Q: The target is the Rap1a immunity protein domain-containing protein from Bradyrhizobium, and the binder is a 63-residue minibinder. Every structure and outcome discussed here is computed, not measured, so real binding could turn out differently.
Target sequence: MARRLIAAVGMLVCLTSASSEAGFYTGNTILPYCNGNISHVYGYVAGVVDKAMADADFTGATYIRLFKEMKDHESFVTGIGKLQDQILKYCLPENVVLSQVGDVFCKYLRDKPEVRQNSADVLLHESLVAAFPCKK
Starting binder sequence: MKKVLTPNELEEEARRLAKQKEALGDNPSPEDKAEFEEALDEFIETFPASLRQHLAGNGLSPQ

Structure prediction before any mutation:
């Protein structure tokens, strides 16, 4: 009895949660900061990039440690390529600084009003893929 | 100095390590085993560090 009630409530909560967009910001809610408080945009960008670096550290190190136990060496090479493709949607040159990344993002938002309803993290990644594609 | 590899260089290093491990066979000499484990330990540090560099560049400090 109690288990079925808990499961039913959980399904209901998941359905209601699916109606909202991911993340705190959209292009529409971050864009005013581009015009009047650019430091907020730089902080947002830094936070998103920090998370991406943490994810790269965890997944990269974990996968390579598993290689000691792997017998299929071709799978290791293939897996490295897939991890890179998943993690590296863009590649910053060494000389690019945080404010430049923020400026690229703000330019993208100004140039593409038709997508501003999308989440800010998605728009940030789109802007960086366009500006700083990885060499394959 | 940091060793930062491009995506292509990282894949090439992965292929080199795979070939090196395959060449060890079932009963490697202690020297060959140690050499491989040292190279792998270096890659465990180099791969994530290179990904971080590509994601963040050199200058994401607040300065």
């Amino acid at each position: 009895m109690a288990r079925r009630l808990i499961a039913a409530v959980g399904m209901l909560v998941c359905l209601t949660s699916a109606s909202s967009e991911a993340g705190f910001y959209t292009g529409n809610t971050i864009l005013p900061y581009c015009n009047g408080n650019i430091s907020h945009v730089y902080g947002y960008v830094a936070g998103v990039v920090d998370k991406a670096m943490a994810d790269a550290d965890f997944t990269g190190a974990t996968y390579i440690r598993l290689f000691k136990e792997m017998k299929d060496h071709e799978s290791f090479v293939t897996g490295i390529g897939k991890l890179q493709d998943q993690i590296l949607k863009y590649c910053l040159p060494e000389n690019v600084v945080l404010s430049q990344v923020g400026d690229v993002f703000c330019k993208y938002l100004r140039d593409k009003p038709e997508v501003r309803q999308n989440s800010a993290d998605v728009l940030l990644h789109e802007s960086l893929v366009a500006a700083f594609p990885c060499k394959k | 100095m940091k060793k930062v590899l491009t995506p292509n260089e990282l894949e090439e290093e992965a292929r080199r390590l795979a070939k090196q491990k395959e060449a060890l066979g079932d009963n490697p000499s202690p020297e060959d085993k140690a050499e491989f484990e040292e190279a792998l330990d270096e890659f465990i540090e180099t791969f994530p560090a290179s990904l971080r560099q590509h994601l963040a560049g050199n200058g994401l400090s607040p300065q």
The first trial makes four edits to the binder: L17I in helix 1, and I44E, P48I and L51M in helix 2. In the parent, Leu17 only grazes target Phe67, Ile44 packs on Ile64, Pro48 lies against Asp57 and Ala61, and Leu51 packs on Ala56, Ile87 and Leu88. Does the L17I, I44E, P48I, L51M variant bind the target more tightly, by prediction, than the parent does?

A: Yes, more tightly, and the predicted gain is large. Glu44 still packs on Ile64 but also reaches Ala61 and Arg65, forming a salt bridge with Arg65. Ile17 now packs properly on Phe67, Ile48 keeps both of the proline's contacts, and Met51 trades Ala56 for Gln84. Placing a negative charge beside a target arginine probably helps, though the trial can't separate the four edits. All four carry forward into the new parent.

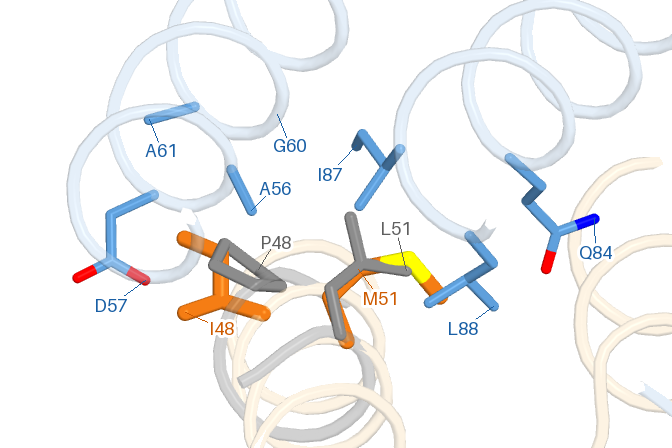
Edits L51M and P48I near target residues Ala56, Asp57, Ala61, Gln84, Ile87 and Leu88, with the old side chains gray, the new ones orange and the target's blue. The close-ups each come from a single predicted structure, whose polar contacts are dashed; the text goes by what most predictions agree on, which may be fewer bonds.

Q: Next come F47Q and Q53K, both in helix 2. Phe47 sits among target Gly60, Ile64, Ile80, Leu83, Gln84 and Ile87, while Gln53 is at the edge, just within reach of Leu92 and Glu94. I'd be thankful to know whether the F47Q, Q53K variant is predicted to lose or gain affinity relative to the parent.

A: It loses affinity, by a wide margin in the model. Lys53 does gain a salt bridge with target Glu94, but Gln47 keeps only faint contact with Gly60 and Leu83. The likely reason is that a polar side chain is a poor replacement for a large aromatic one in a mostly greasy pocket, and one charge pair at the edge doesn't make up for it. The parent stays.

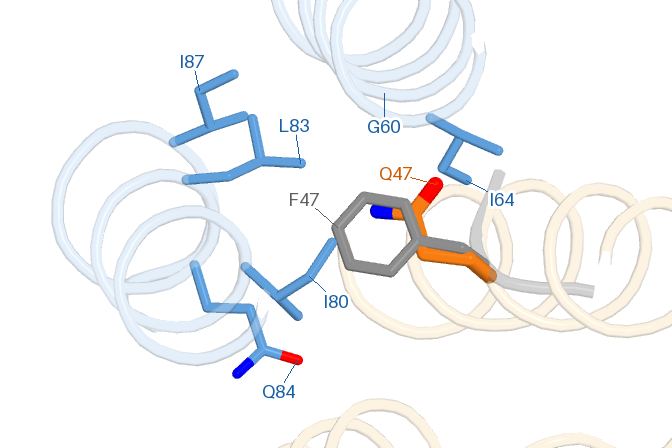
Edit F47Q near target residues Gly60, Ile64, Ile80, Leu83, Gln84 and Ile87.

Q: This trial combines P7E and L10K in helix 1, H54L in helix 2 and L60Y in the loop after it. Pro7's backbone hydrogen-bonds to target Gln84, and Leu10 packs on that same residue. His54 packs on Leu88 and Cys91 and pairs backbone to backbone with Leu92. Leu60 packs on Val49, Val97 and Leu98. Would P7E, L10K, H54L and L60Y together leave the binder binding the target any differently from the parent, as modelled?

A: Yes, much more weakly, according to the prediction. The model also can't place this variant reliably on the target, so there are no new contacts worth interpreting. The contacts therefore don't say which of the four edits does the harm. The parent stays.

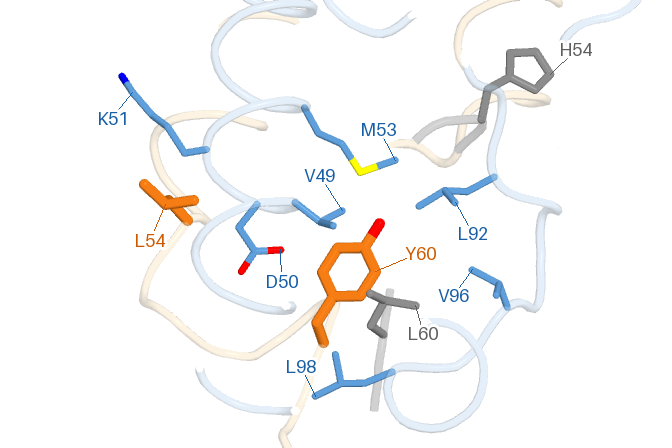
Edits L60Y and H54L, drawn with target residues Val49, Asp50, Lys51, Met53, Leu92, Val96 and Leu98.

Q: Now A14Q in helix 1 and I48V in helix 2. Ala14 is a small residue packed against target Phe76, Val77 and Ile80. Ile48 packs on Asp57 and Ala61. Is the A14Q, I48V variant predicted to be a stronger binder than the parent?

A: No, weaker, and the predicted drop is large. Gln14 keeps Ile80 and gains a hydrogen bond to Gln84, but loses Phe76 and Val77. Val48 keeps Asp57 and loses Ala61. Elsewhere, Ala18 comes away from His73 and the salt bridge from Asp41 to Lys68 disappears. A longer, polar side chain at 14 may not suit a greasy spot that alanine fits, but I48V could share the blame. The parent stays.

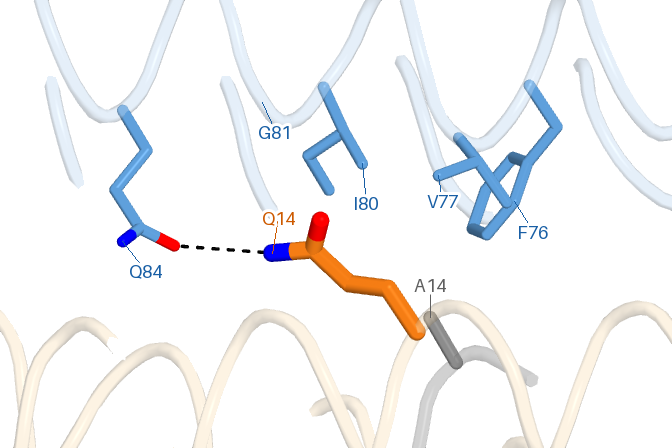
Edit A14Q near target residues Phe76, Val77, Ile80, Gly81 and Gln84.

Q: The next four are I17N in helix 1 and F36L, Q53E and L55W in helix 2. Ile17 and Phe36 both pack on target Phe67, and Gln53 grazes Leu92 and Glu94. Leu55 packs on Ala52, Met53, Ile87, Leu88 and Tyr90, and its backbone hydrogen-bonds to Tyr90. Is this set a neutral change as far as predicted binding goes?

A: No, it's detrimental, strongly so in the prediction. Asn17, Leu36 and Glu53 hold no steady contact with the target, and Trp55 keeps only Ile87. Glu44 also comes away from Arg65. One plausible factor is that tryptophan is too bulky for the place leucine fills, though the edits at 17 and 36 also cost contacts with Phe67. The parent stays.

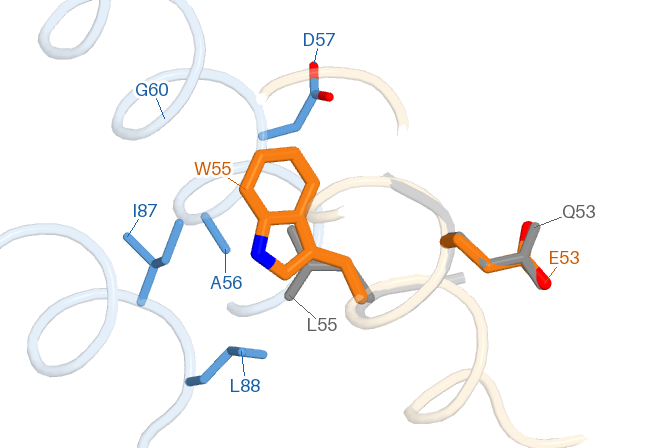
Edits L55W and Q53E, with the old binder laid onto the new pose, near target residues Ala56, Asp57, Gly60, Ile87 and Leu88.

Q: Two helix 2 edits follow: R52G and L55F. Arg52 packs on target Met53 and forms a salt bridge with Asp57. Leu55 has the same broad set of contacts as before. Does the R52G, L55F variant bind the target more tightly than the parent in the model?

A: No, less tightly; the predicted loss is plain, though not among the largest. Gly52 touches nothing steadily, so the salt bridge is gone. Phe55 keeps most of the leucine's packing but loses Leu88, and its backbone now pairs with Leu92 instead of Tyr90. Losing the charge pair with Asp57 is a likely contributor, but the trial doesn't isolate it. The parent stays.

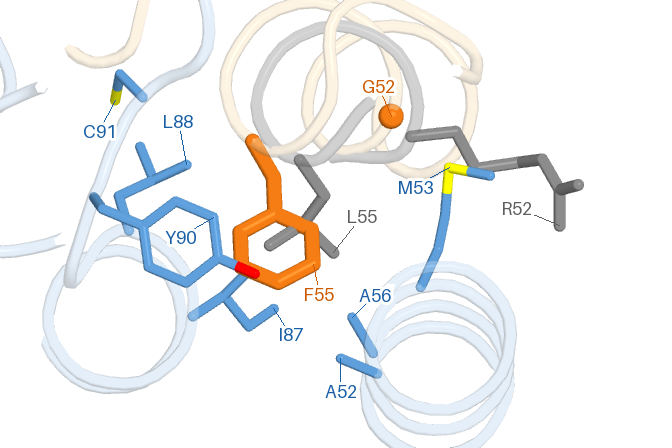
Edits L55F and R52G near target residues Ala52, Met53, Ala56, Ile87, Leu88, Tyr90 and Cys91.

Q: Here the edits are L10F, E11L and R15I in helix 1, with E44G in helix 2. Leu10 packs on target Gln84, Glu11 on Gly81 and Arg15 on Val77. Glu44 packs on Ala61, Ile64 and Arg65 and holds the salt bridge with Arg65. Is the L10F, E11L, R15I, E44G variant predicted to lose or gain affinity relative to the parent?

A: It loses affinity, and the expected loss is large. Phe10 only grazes Gln84, Leu11 shifts to Ile80, and Ile15 stays on Val77. Gly44 has no side chain to offer, leaving a faint touch on Ile64 and no salt bridge. That missing charge pair is a reasonable suspect, but Ile17 and Phe36 also leave Phe67, and four edits changed together. The parent stays.

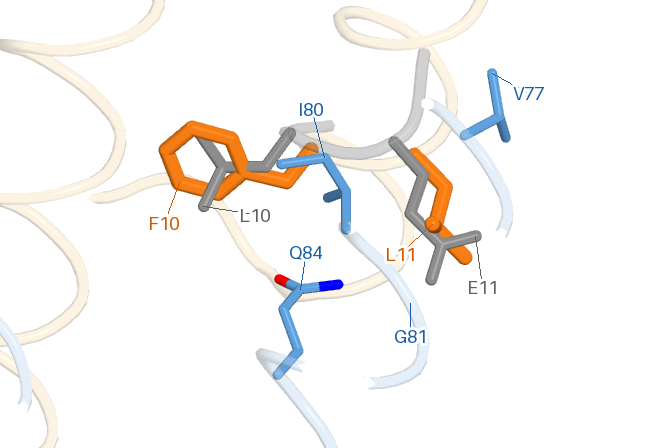
Edits E11L and L10F near target residues Val77, Ile80, Gly81 and Gln84.

Q: This trial has P7T and A18L in helix 1, R52M in helix 2 and L60W in the loop. Pro7 makes its backbone hydrogen bond to target Gln84, and Ala18 packs on His73. Arg52 has Met53 and the Asp57 salt bridge, and Leu60 packs on Val49, Val97 and Leu98. Would these edits leave the binder binding the target any differently from the parent, by prediction?

A: Yes, far more weakly, the model suggests. Thr7 loses the hydrogen bond, while Leu18 still packs on His73. Met52 still lies against Met53 and Asp57 but can't pair with the aspartate's charge. Trp60 keeps Val49, picks up Ala46 and loses Val97 and Leu98. Glu44 also loses Arg65. The lost charge pairs fit the result, but no single edit can be blamed. The parent stays.

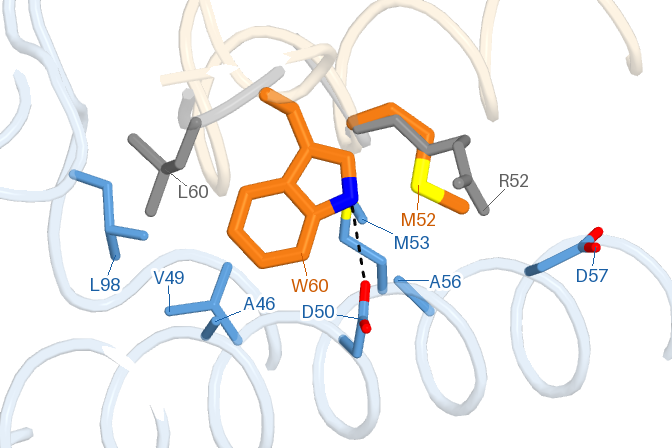
Edits L60W and R52M near target residues Ala46, Val49, Asp50, Met53, Ala56, Asp57 and Leu98.

Q: Next are K21N in helix 1, M51V in helix 2, and G57Y and Q63Y in the loops. Lys21 packs on target Phe67, and its side chain hydrogen-bonds to the backbone of Phe67 and Met70. Met51 packs on Gln84, Ile87 and Leu88. Gly57 grazes Leu92, Pro93 and Glu94, and Gln63's backbone hydrogen-bonds to Ser99. Is this variant a stronger binder than the parent, as predicted?

A: No, weaker, by a large predicted margin, even though it gains contacts. Tyr57 packs on Ala46, Val49 and Leu98 and hydrogen-bonds to Asp50, while Tyr63 reaches Ser39 and Tyr42. Against that, Asn21 holds nothing steadily, Val51 loses Gln84, and Ile17 and Phe36 leave Phe67. Asparagine is shorter than lysine, which may explain the loss at 21. New loop contacts evidently don't guarantee a better prediction. The parent stays.

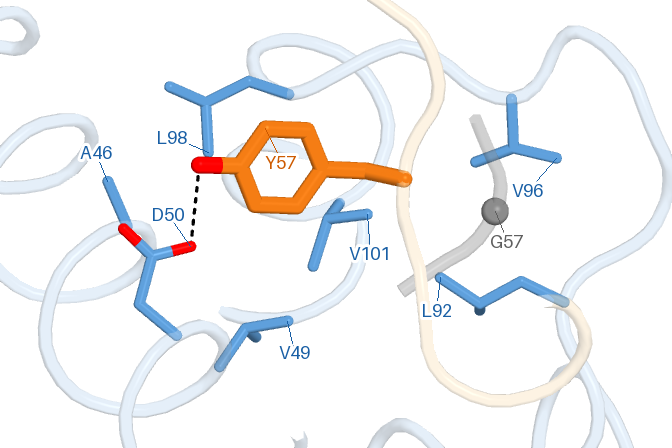
Edit G57Y, with the old binder laid onto the new pose, near target residues Ala46, Val49, Asp50, Leu92, Val96, Leu98 and Val101.

Q: Now A14G in helix 1, with L40M, E44Y and R52L in helix 2. Ala14 packs on target Phe76, Val77 and Ile80, and Leu40 on Ile64, Phe67 and Lys68. Glu44 and Arg52 hold salt bridges with Arg65 and Asp57 respectively. Is this a neutral change for predicted binding?

A: No, it's detrimental, and heavily so in the model. Gly14 only brushes Phe76 and Val77, and Met40 keeps Lys68 alone. Tyr44 packs on Ala61 and Ile64, and Leu52 on Met53, but neither can form the old salt bridge. Glu37 gains one with Lys68 as Asp41 loses its own. Removing two charge pairs at once probably matters, with the smaller contacts at 14 and 40 as possible contributors. The parent stays.

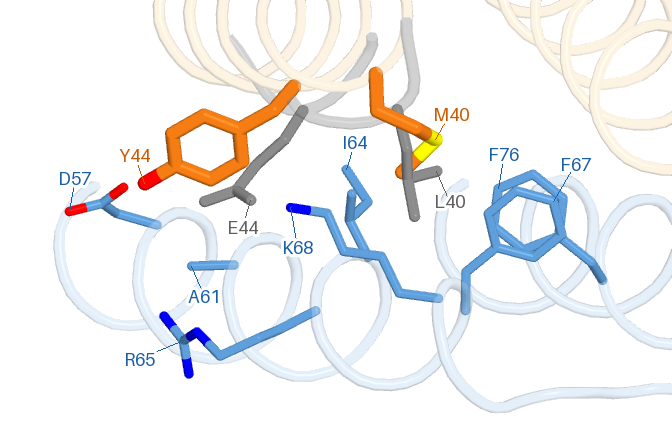
Edits E44Y and L40M near target residues Asp57, Ala61, Ile64, Arg65, Phe67, Lys68 and Phe76.

Q: A smaller pair: A14S in helix 1 and A56V in helix 2. Ala14 has its three greasy neighbors, Phe76, Val77 and Ile80, and Ala56 packs on target Met53. Does the A14S, A56V variant bind more tightly than the parent in the predictions?

A: No, less tightly, a plain predicted loss. Ser14 keeps Phe76 and Ile80 but not Val77, and Val56 stays on Met53. Nearby, the side chain of Asn58 loses its hydrogen bond to the backbone of Glu94. Serine's polarity may sit poorly among those greasy neighbors, but the contacts change little and don't fully explain the drop. The parent stays.

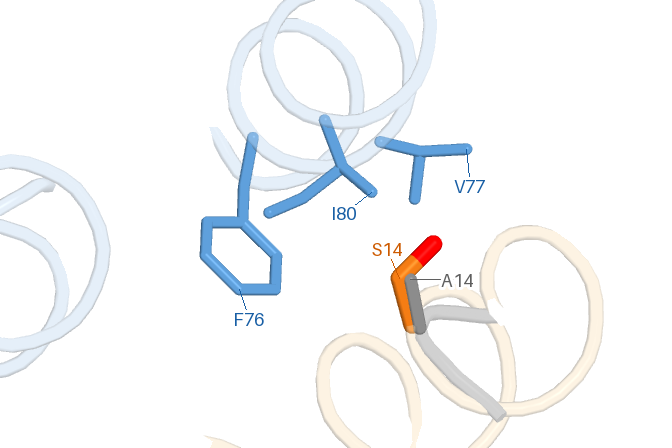
Edit A14S near target residues Phe76, Val77 and Ile80.

Q: This one is L55M in helix 2 with Q63N near the end of the chain. Leu55 packs on target Ala52, Met53, Ile87, Leu88 and Tyr90 with a backbone hydrogen bond to Tyr90, and Gln63's backbone bonds to Ser99. Is the L55M, Q63N variant predicted to lose or gain affinity relative to the parent?

A: Neither gain nor loss of any note, by prediction. Met55 keeps Ala52, Met53 and Ile87, and its backbone now pairs with Leu92. Asn63 drops its hydrogen bond and only grazes Val97. Methionine is greasy and close to leucine in size, which may be why the swap is tolerated. With no predicted advantage, neither edit is carried forward.

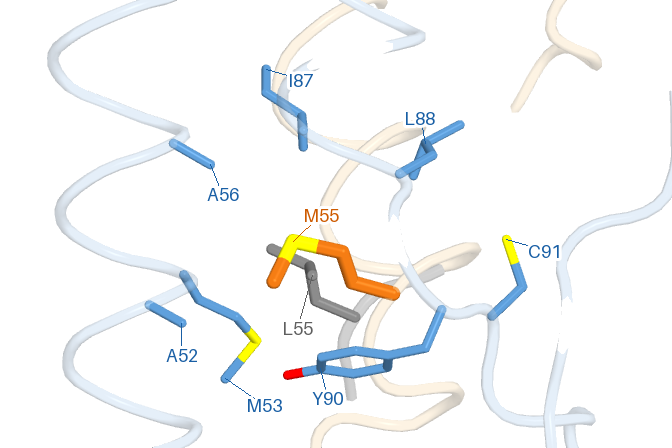
Edit L55M near target residues Ala52, Met53, Ala56, Ile87, Leu88, Tyr90 and Cys91.

Q: The next set is L10G in helix 1, L55Q and A56S in helix 2, and L60R in the loop. Leu10 packs on target Gln84, Leu55 has its broad greasy contacts, Ala56 packs on Met53, and Leu60 lies on Val49, Val97 and Leu98. Would these edits leave the binder binding the target any differently from the parent, as computed?

A: Yes, much more weakly, the prediction says. The modelled placement is too uncertain to read contacts from. Three greasy side chains are replaced or removed along with a change at 56, and putting polar or charged groups at 55 and 60 plausibly hurts, but the trial can't apportion the loss. The parent stays.

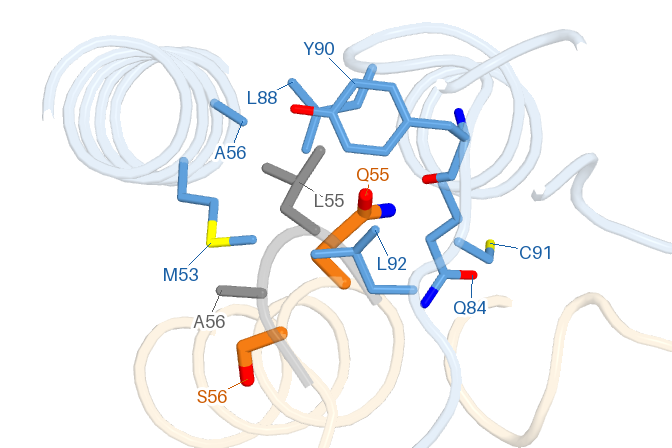
Edits L55Q and A56S, drawn with target residues Met53, Ala56, Gln84, Leu88, Tyr90, Cys91 and Leu92.

Q: Then E11V in helix 1 and K33W in helix 2. Glu11 packs on target Gly81, and Lys33 has no steady contact with the target. Is the E11V, K33W variant a stronger binder than the parent, by prediction?

A: Yes, stronger, by a plain predicted margin. Trp33 packs on Lys68, and Glu37 now packs on that lysine and forms a salt bridge with it, while Asp41 gives its own up. Val11 merely grazes Val77, Gly81 and Gln84. The broad aromatic face of tryptophan, where lysine made no contact, is a likely benefit, though E11V isn't tested alone. Both edits join the parent.

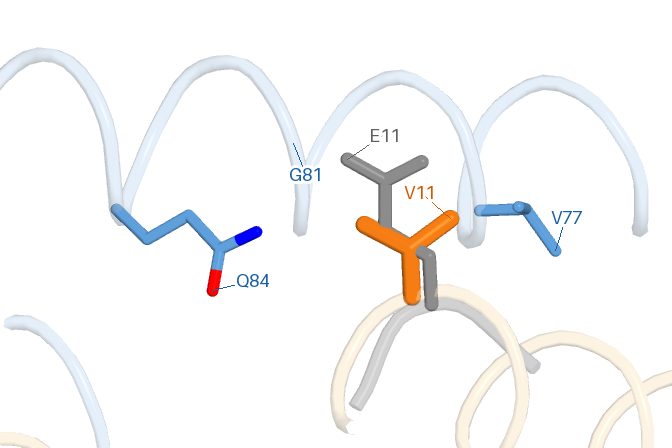
Edit E11V near target residues Val77, Gly81 and Gln84.

Q: On that parent, the edits are L10W in helix 1 with F43M, F47H and L55F in helix 2. Leu10 now just grazes target Ile80 and Gln84. Phe43 packs on Ile64, Phe76 and Ile80, Phe47 is in its six-residue pocket, and Leu55 has its usual contacts. Is this a neutral change for predicted binding?

A: No, it's detrimental, with a large predicted loss. Trp10 packs on Gln84, Met43 keeps all three of its neighbors, and Phe55 keeps most of its packing but loses Tyr90. His47 stays near Gly60 and Ile64, adds Asp57 and hydrogen-bonds to the backbone of Ala56, but gives up Ile80, Leu83, Gln84 and Ile87. As with glutamine there, a more polar side chain seems a poor fit, though three other edits came with it. The parent stays.

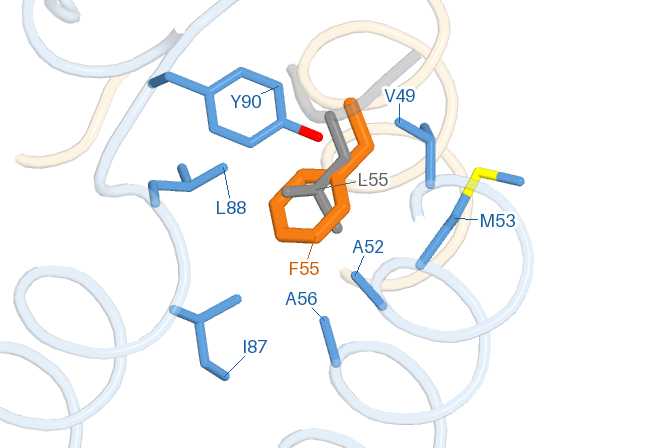
Edit L55F near target residues Val49, Ala52, Met53, Ala56, Ile87, Leu88 and Tyr90.

Q: Four more in helix 2: F36L, I48V, M51Q and Q53L. Phe36 packs on target Phe67, Ile48 on Asp57, and Met51 on Gln84, Ile87 and Leu88, while Gln53 grazes Leu92 and Glu94. Does this variant bind the target more tightly than the parent, by prediction?

A: No, far less tightly, the model indicates. Leu36 has no steady contact, Val48 stays on Asp57, and Leu53 grazes what glutamine did. Gln51 hydrogen-bonds to Gln84 and keeps Leu88 but loses Ile87. Glu44 also leaves Arg65. Leucine's smaller, non-aromatic side chain may be why position 36 loses Phe67, but the share of each edit is unknown. The parent stays.

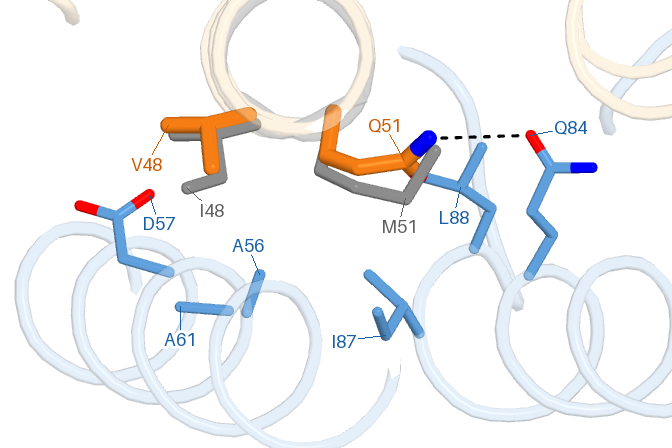
Edits M51Q and I48V near target residues Ala56, Asp57, Ala61, Gln84, Ile87 and Leu88.

Q: Which design does that leave as the best, and what does this target want from a binder?

A: The best is the starting binder plus L17I, I44E, P48I, L51M, E11V and K33W, predicted to bind far more strongly than the start.
Best binder sequence: MKKVLTPNELVEEARRIAKQKEALGDNPSPEDWAEFEEALDEFEETFIASMRQHLAGNGLSPQ

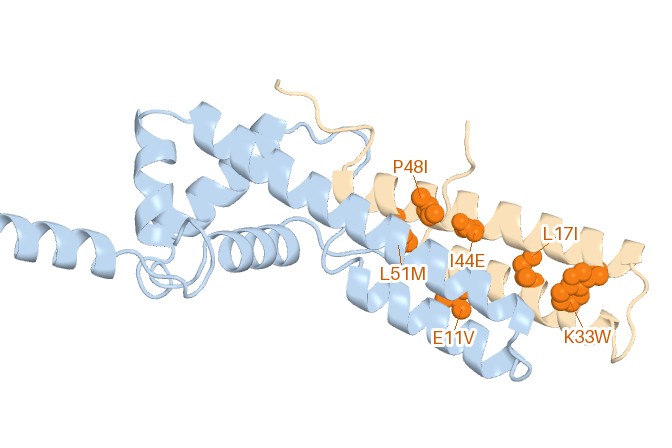
The whole complex, with the target pale blue, the binder pale orange and the side chains that differ from the start shown as orange spheres.

The predictions favor a greasy core on helix 2, ringed by matched charges. Phe47 is the centerpiece: it fills a pocket lined by target Gly60, Ile64, Ile80, Leu83, Gln84 and Ile87, and both variants with a polar replacement fare much worse. Position 55 wants a medium-sized greasy side chain. Leucine serves, and methionine looks tolerable, while the sets containing phenylalanine, tryptophan or glutamine all lose. Phe36 and Ile17 cover target Phe67, and both sets that shrink Phe36 to leucine do badly. Position 14 favors small, greasy alanine, since glycine, serine and glutamine all appear in losing sets.

Around that core, the model favors Glu44 facing target Arg65, Arg52 facing Asp57, and Glu37 facing Lys68, with Trp33 lying on that same lysine. Every set that removes the charge at 44 or 52 is predicted to be weaker, though always alongside other edits. Lys21, reaching the backbone of Phe67 and Met70, also looks worth keeping.

What to avoid, then, is polar side chains in the core, oversized ones at 55, and trading the charge pairs for greasy contacts. Extra contacts at the loops aren't enough by themselves. Because most edits were tried in groups, these are leanings from predictions, best tested one position at a time.